The starting design is a helical minibinder of 81 residues, set against a Gcp-like domain-containing protein from Pelagibacter.

Target sequence: MTNLVIDAASDKIFFSIIKDSKSYTTEHSNSRENFDKLVKLLNKFLSEKDTNINQIKKIYINRGPGKFSSLRTSISIAKALSLANRIELVGFTSMDIKNINDYKKLIELDNEDKLTKDLINPVYSS

Starting binder sequence: NITKEEYIDIKKRLEGYIILLKLIDMQEDPDFFKKTKVNIKEFTKKAKIESPELKKLYKKLDSLAKRLEKKFKKMEEEANN

Computed backbone of the complex, before any changes:
């Protein structure tokens, strides 16, 4: 069971793979250059972890709060992957986790029905 | 003949791939395009794209993929000059 986390809400961009109670997280600066190539960074991460998109069961997407452009782009990518590949899309916010090492807790929150599965929309900051 | 559920599933996947190719176009990522093309080909080989609406979506997806193929080939040629 492989789950993907996309978290571009803060000053860093995080991708994480959660597989068999283990997580592998990578980070990138949330610079304009990395933001403009977010799809490339995600694809590189999946390749480095020998993960095909067809193996992903769920995508957890951070809705914010965060920068409008980062949230809009990351959510759009997650939605497109979800629709194209029959992947369940589940939203969370930064308040659902205390730190980036806790992405595995998203599975617990999801099992407790504490996460949003409908109308995945950004939570804007200013 | 397809069920209502099959129709909805195929429609969602076609729409998802169209959006995904537009994102790949905007971010100009030829490597992700190549991987996505493989997945599109695998999907369309198995999908029963039989209704007029599904065929219209498929034509839109195919047209976009062909345009991206030309765009990324042209970019590769310019990078080599």
């Amino acid at each position: 069971m492989t789950n993907l986390v996309i978290d571009a809400a803060s000053d860093k961009i995080f991708f994480s793979i959660i597989k068999d109670s283990k997580s592998y997280t990578t980070e990138h600066s949330n610079s304009r250059e990395n933001f403009d190539k977010l799809v490339k960074l995600l694809n590189k991460f999946l390749s480095e972890k020998d993960t095909n998109i067809n193996q992903i069961k769920k995508i957890y997407i951070n809705r914010g709060p965060g920068k409008f452009s980062s949230l809009r782009t990351s959510i759009s990518i997650a939605k497109a992957l979800s629709l194209a590949n029959r992947i369940e899309l589940v939203g969370f916010t930064s308040m659902d986790i205390k730190n980036i090492n806790d992405y595995k807790k998203l599975i617990e929150l999801d099992n407790e029905d504490k996460l949003t599965k409908d109308l995945i929309n950004p939570v804007y900051s200013s | 003949n397809i069920t209502k559920e099959e129709y909805i599933d195929i429609k969602k996947r076609l729409e998802g791939y169209i959006i995904l190719l537009k994102l790949i176009d905007m971010q100009e990522d030829p490597d992700f395009f190549k991987k996505t093309k493989v997945n599109i080909k695998e999907f369309t080989k198995k999908a029963k794209i039989e209704s007029p609406e599904l065929k219209k979506l498929y034509k839109k997806l195919d047209s976009l993929a062909k345009r991206l193929e030309k765009k990324f080939k042209k970019m590769e040629e310019e990078a080599n000059n």

The binder's first helix supplies most of the interface. At its center, Tyr17, Ile19, Leu20 and Leu23 cover a nonpolar patch formed by target Ile77, Ala80, Leu81 and Ala84. At one end, binder Asp9 forms a salt bridge with target Arg86, while Lys12 and Arg13 meet target Leu83 and the Ala84 backbone. At the other, binder Gln27 and the loop residue Asp29 engage the target from Asp36 to Lys40. From the second helix, Phe32 rests against target Val39 and Asn43, and Lys35 hydrogen-bonds to target Asn43 and Ser47.

All structures and binding effects described here are computed, and none has been tested experimentally. Each variant is built on and compared with the incumbent, the best design so far.

## Variant 1: I10T, E15K, K22R, Q27M

Together, I10T, E15K, K22R and Q27M are predicted to diminish binding sharply. No reliable binding arrangement emerges, so the new contacts are unknown. Of the replaced residues, only Gln27 steadily engages the target, hydrogen-bonding to the backbone of its Leu38 and Val39. Methionine cannot keep those bonds, but the loss cannot be assigned to any one substitution. The starting design remains the incumbent.

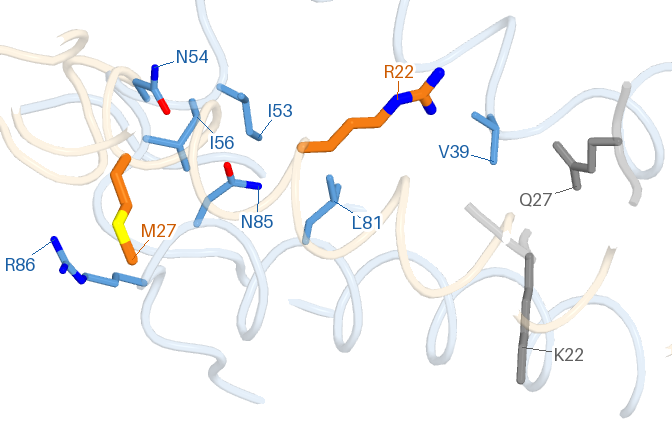
Q27M and K22R overlaid on the earlier pose, with old side chains gray, new ones orange and target residues, including Val39, Ile53 and Leu81, blue. Only one of the repeated predictions is pictured each time, with dashes for its possible hydrogen bonds; the text counts only contacts that most of the models share.

## Variant 2: L23F

With L23F, predicted binding is improved. Leucine contacts target Ile77, whereas phenylalanine also reaches Val39 and Ser76, suggesting that the larger ring fills this mostly nonpolar space better. Nearby, binder Gln27 gains hydrogen bonds to the target backbone at Asp36 and Lys40, while Asp29 loses its own to Lys40. L23F is carried forward.

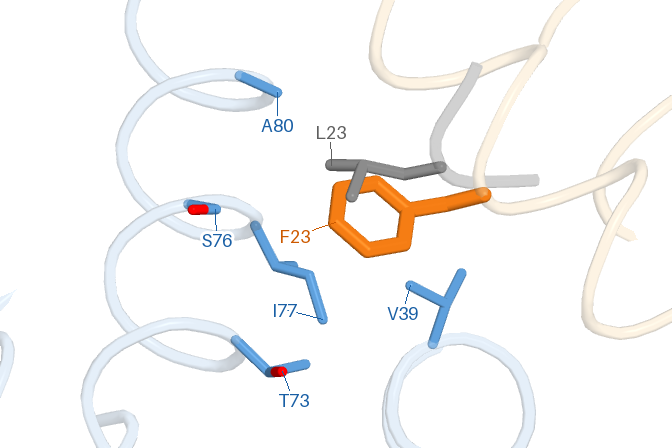
L23F with target Val39, Ser76 and Ile77.

## Variant 3: Y17F, K60E

Combining Y17F and K60E improves the modelled interface, and both are retained. Phe17 stays against target Ala84 but gives up tyrosine's hydrogen bond to Asn85, which therefore appears dispensable. Elsewhere, binder Asp31 gains a hydrogen bond to target Asn43. Position 60, in the third helix, has no stable target contact before or after, and the contributions of the two substitutions remain unseparated.

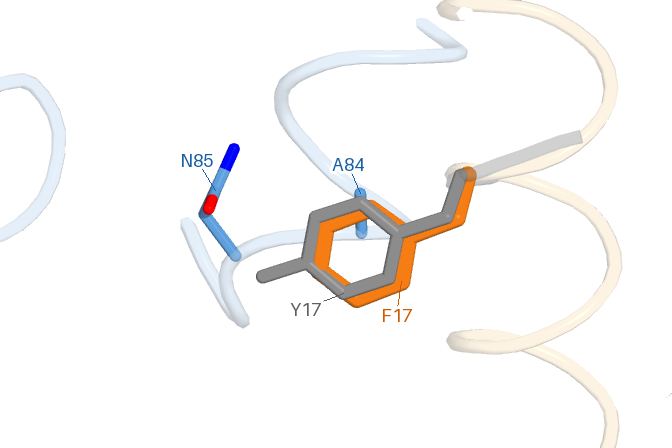
Y17F with target Ala84 and Asn85.

## Variant 4: I19E, D29E

I19E and D29E leave predicted binding essentially unchanged, and the incumbent stands. Glu19 only grazes target Ala80, where isoleucine packs closely, while the longer Glu29 reaches target Val39 as well as Lys40. Binder Phe23 loses target Val39, Asp31 loses its hydrogen bond, and a Gln27 backbone interaction moves from target Lys40 to Phe35. These gains and losses may offset each other.

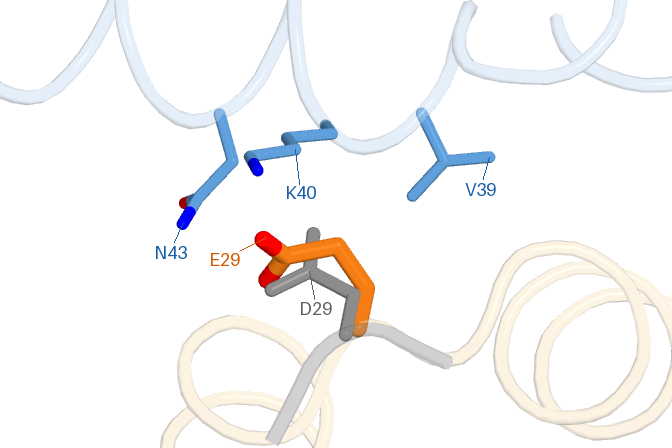
D29E with target Val39, Lys40 and Asn43.

## Variant 5: F17A, K35L

After F17A and K35L, predicted binding is greatly reduced, and neither is kept. The binder cannot be placed with confidence. Alanine removes the ring that covers target Ala84, and leucine cannot reproduce lysine's hydrogen bonds to target Asn43 and Ser47. Either loss, or both, could be responsible.

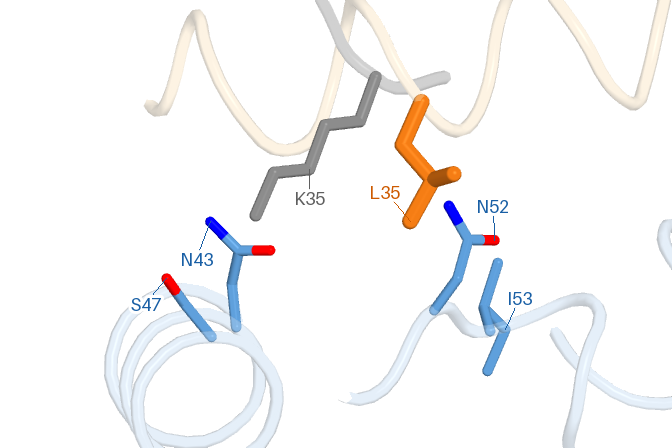
K35L with target Asn43, Ser47, Asn52 and Ile53.

## Variant 6: I8E

I8E makes no appreciable difference to predicted binding and is not adopted. Although position 8 lies in the first helix, neither side chain steadily contacts the target, which probably explains why a charge is tolerated.

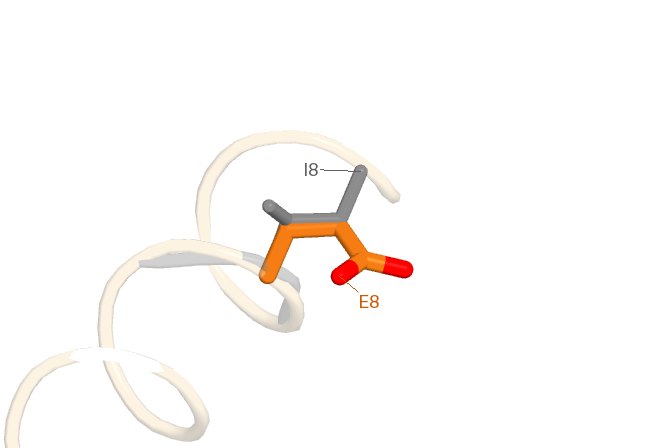
I8E, with no target residue close enough to be drawn.

## Variant 7: F17M

With F17M alone, the modelled interface deteriorates markedly, so Phe17 stays. Methionine still lies against target Ala84, and the contacts do not explain the drop. A rigid, flat ring may cover this small target residue better than a flexible chain does.

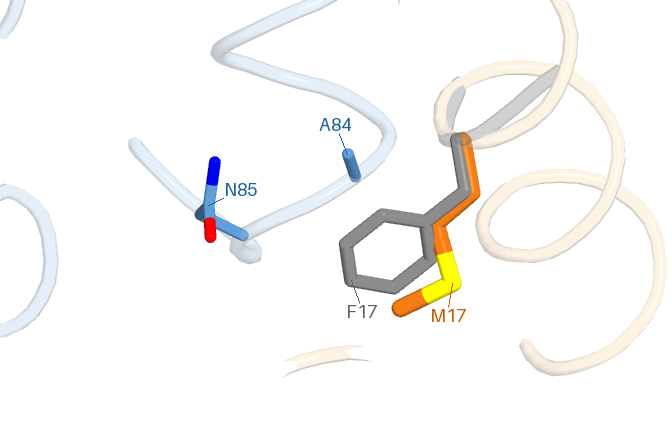
F17M with target Ala84 and Asn85.

## Variant 8: D9M, G16M, I19M, F23Y

The set D9M, G16M, I19M and F23Y is predicted to diminish binding severely and is discarded. No dependable complex is obtained, and several causes are plausible. D9M removes the charge that pairs with target Arg86. G16M adds bulk where glycine skims target Ala80, Leu83 and Ala84, I19M alters the shape facing Ala80, and F23Y brings a hydroxyl into a largely nonpolar contact.

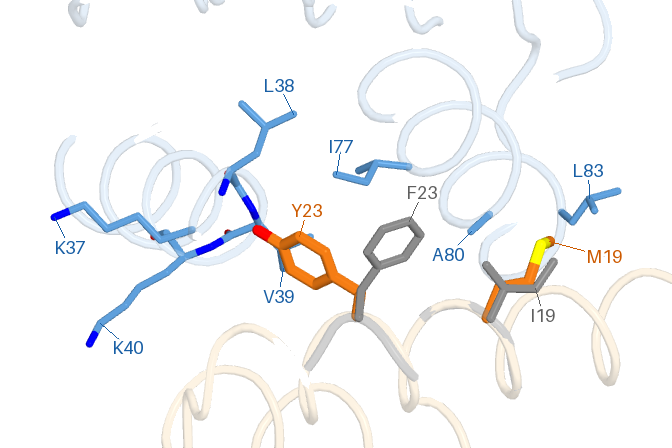
F23Y and I19M overlaid on the earlier pose, with target Val39, Ile77, Ala80 and Leu83.

## Variant 9: R13I, F17M, F23K, K35W

R13I, F17M, F23K and K35W together reduce predicted binding greatly, leaving the incumbent in place. The variant has no well-defined position on the target. F17M is already damaging alone, so the cost of the others is uncertain. They put a charge near target Ile77 and replace the side chains that hydrogen-bond to target Ala84, Asn43 and Ser47.

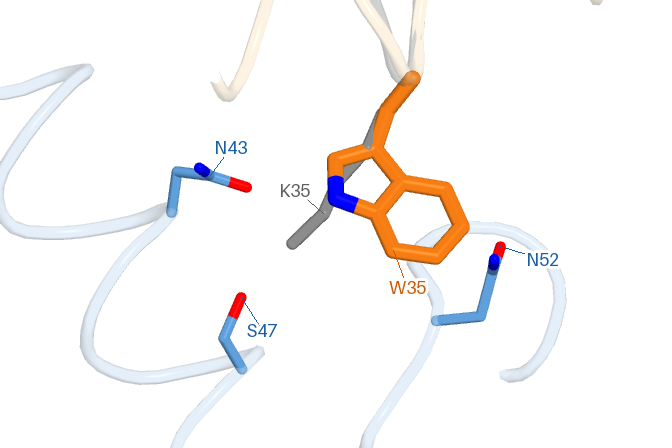
K35W overlaid on the earlier pose, with target Asn43, Ser47 and Asn52.

## Variant 10: Y7F, M26K, Q27M, D29E

Y7F, M26K, Q27M and D29E are jointly predicted to boost binding, and this variant becomes the incumbent. Met27 trades glutamine's hydrogen bonds to the target backbone for packing against Asp36, Leu38, Val39 and Ile77. Glu29 adds target Val39 to its contact with Lys40. Positions 7 and 26 make no lasting target contact, while binder Phe23 loses target Val39 and Asp31 loses its bond to Asn43.

Better nonpolar packing by Met27 is a plausible explanation, though no variant isolates it. Q27M also appears in the much poorer variant 1, so its companions or the surrounding sequence evidently matter.

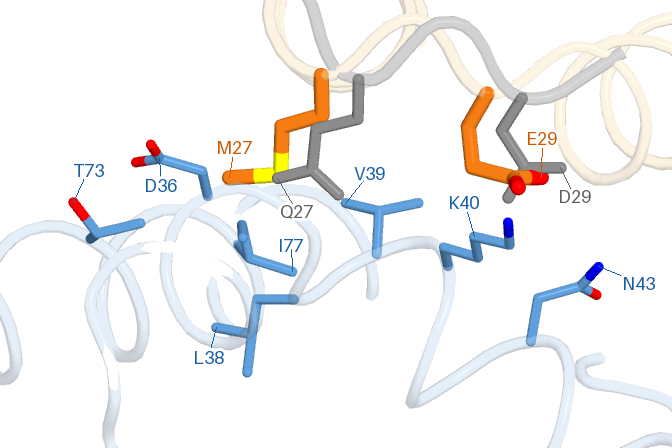
Q27M and D29E with target Asp36, Leu38, Val39, Lys40 and Ile77.

## Variant 11: F32S

Predicted binding is reduced by F32S, which is not kept. Serine hydrogen-bonds to target Asn43 but sacrifices the ring's packing against Val39 and Asn43. Binder Lys35 also loses its bonds to target Asn43 and Ser47, and Met27 loses target Leu38. The ring thus seems to support neighboring contacts as well as making its own.

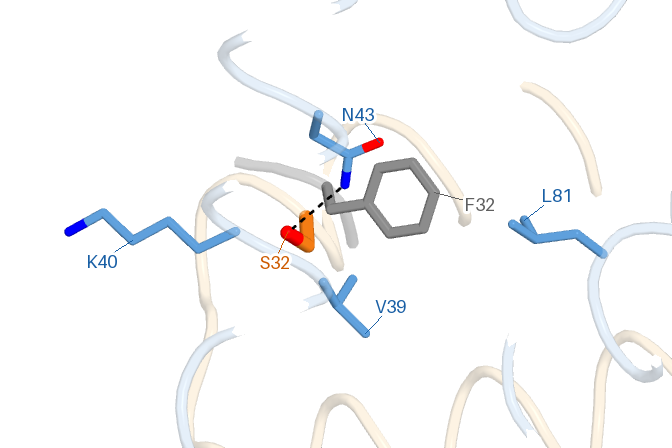
F32S with target Val39, Lys40, Asn43 and Leu81.

## Variant 12: L20A, F23W

When L20A is paired with F23W, the modelled interface deteriorates badly, and both are dropped. No trustworthy placement is found. Alanine probably leaves a gap over target Ala80 and Leu81, while tryptophan may be too large for the space beside Ser76 and Ile77. These effects cannot be told apart here.

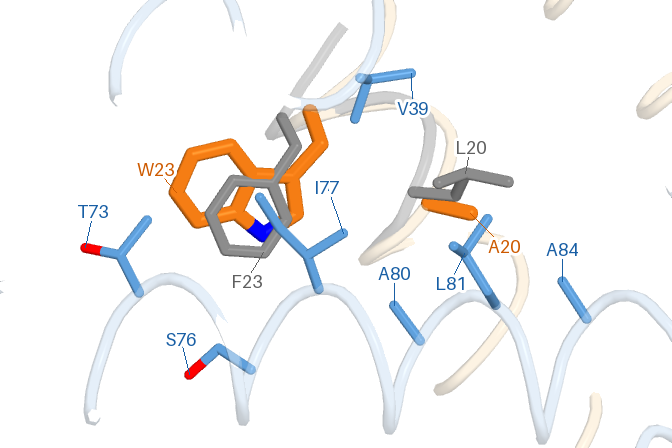
F23W and L20A overlaid on the earlier pose, with target Ser76, Ile77, Ala80 and Leu81.

## Variant 13: I19E, T44I

With I19E and T44I, predicted binding is about the same, and the incumbent is retained. Position 44 has no stable contact in either form, and Glu19 again only brushes target Ala80. Taken with variant 4, this suggests that the packing of Ile19 contributes little.

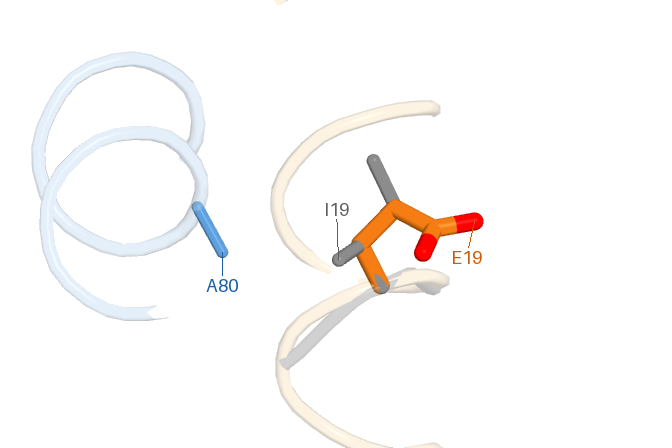
I19E with target Ala80.

## Variant 14: F23Y, E29W

F23Y and E29W produce a large fall in predicted binding and are set aside. The bound arrangement is too uncertain to read contacts from. Tyrosine may bury an unpaired hydroxyl near target Ile77, while tryptophan replaces an acidic side chain beside target Lys40 with a bulky, neutral one. Both variants containing F23Y fare poorly, but neither tests it alone.

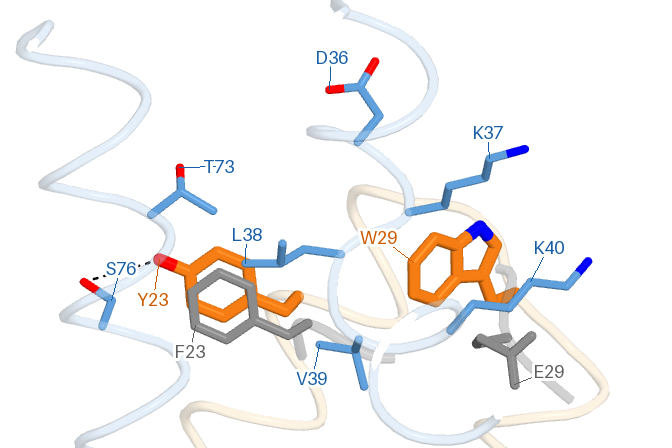
F23Y and E29W overlaid on the earlier pose, with target Val39, Lys40, Thr73 and Ser76.

## Variant 15: N39Y

N39Y is roughly neutral for predicted binding and is not carried forward. In the binder's second helix, Asn39 hydrogen-bonds to target Asn54, whereas tyrosine lies against Ile53 and Asn54. The new packing appears to be worth about as much as the bond it replaces.

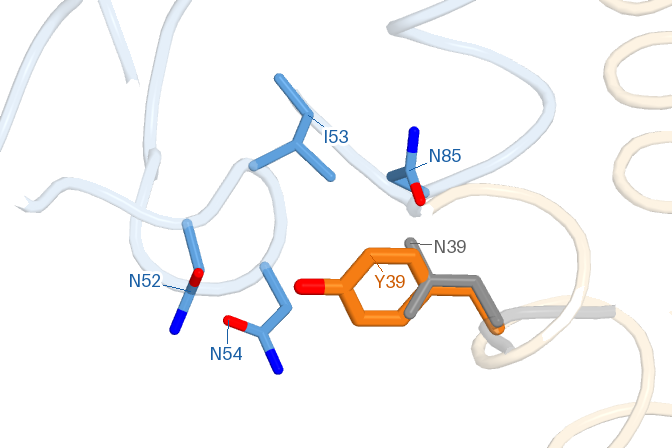
N39Y with target Asn52, Ile53, Asn54 and Asn85.

## Variant 16: K12W

K12W is predicted to diminish binding, so Lys12 remains. Both side chains rest on target Leu83, leaving no clear explanation in the contacts. The bulky ring finds no additional partner and may fit less easily than lysine's flexible chain.

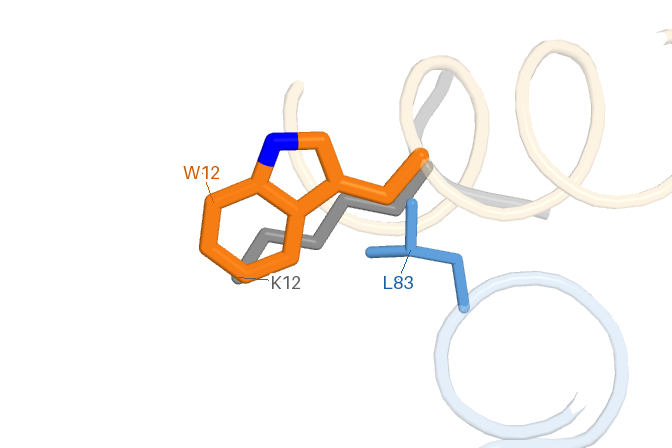
K12W with target Leu83.

## The final design and the target's preferences

The best design is variant 10, whose predicted binding is far better than that of the start. It carries Y7F, Y17F, L23F, M26K, Q27M, D29E and K60E.

Final binder sequence: NITKEEFIDIKKRLEGFIILLKFIDKMEEPDFFKKTKVNIKEFTKKAKIESPELKKLYKELDSLAKRLEKKFKKMEEEANN

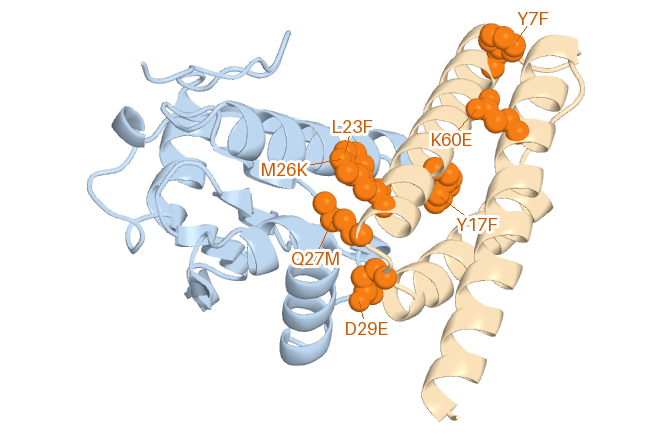
The final complex, with the target pale blue, the binder pale orange and side chains that differ from the start as orange spheres.

The predictions favor a nonpolar helical face over the target surface from Ile77 to Ala84, extending to Leu38 and Val39. The clearest evidence supports phenylalanine at binder positions 17, 23 and 32, where it outperforms methionine, leucine and serine, respectively. Leu20 and Met27 complete this surface, though both are tested only in combinations. Around it, the best design keeps acidic Asp9 and Glu29 beside target Arg86 and Lys40, with Arg13 and Lys35 as hydrogen-bond donors. Binder positions 8, 19, 39 and 44 tolerate the substitutions tried.

The models disfavor removing the rings at binder positions 17 and 32 or placing tryptophan at 12. With less certainty, because these changes come in groups, they also argue against adding bulk at 16 or 29, shrinking Leu20, replacing Lys35 with a nonpolar residue, and putting anything larger or more polar than phenylalanine at 23.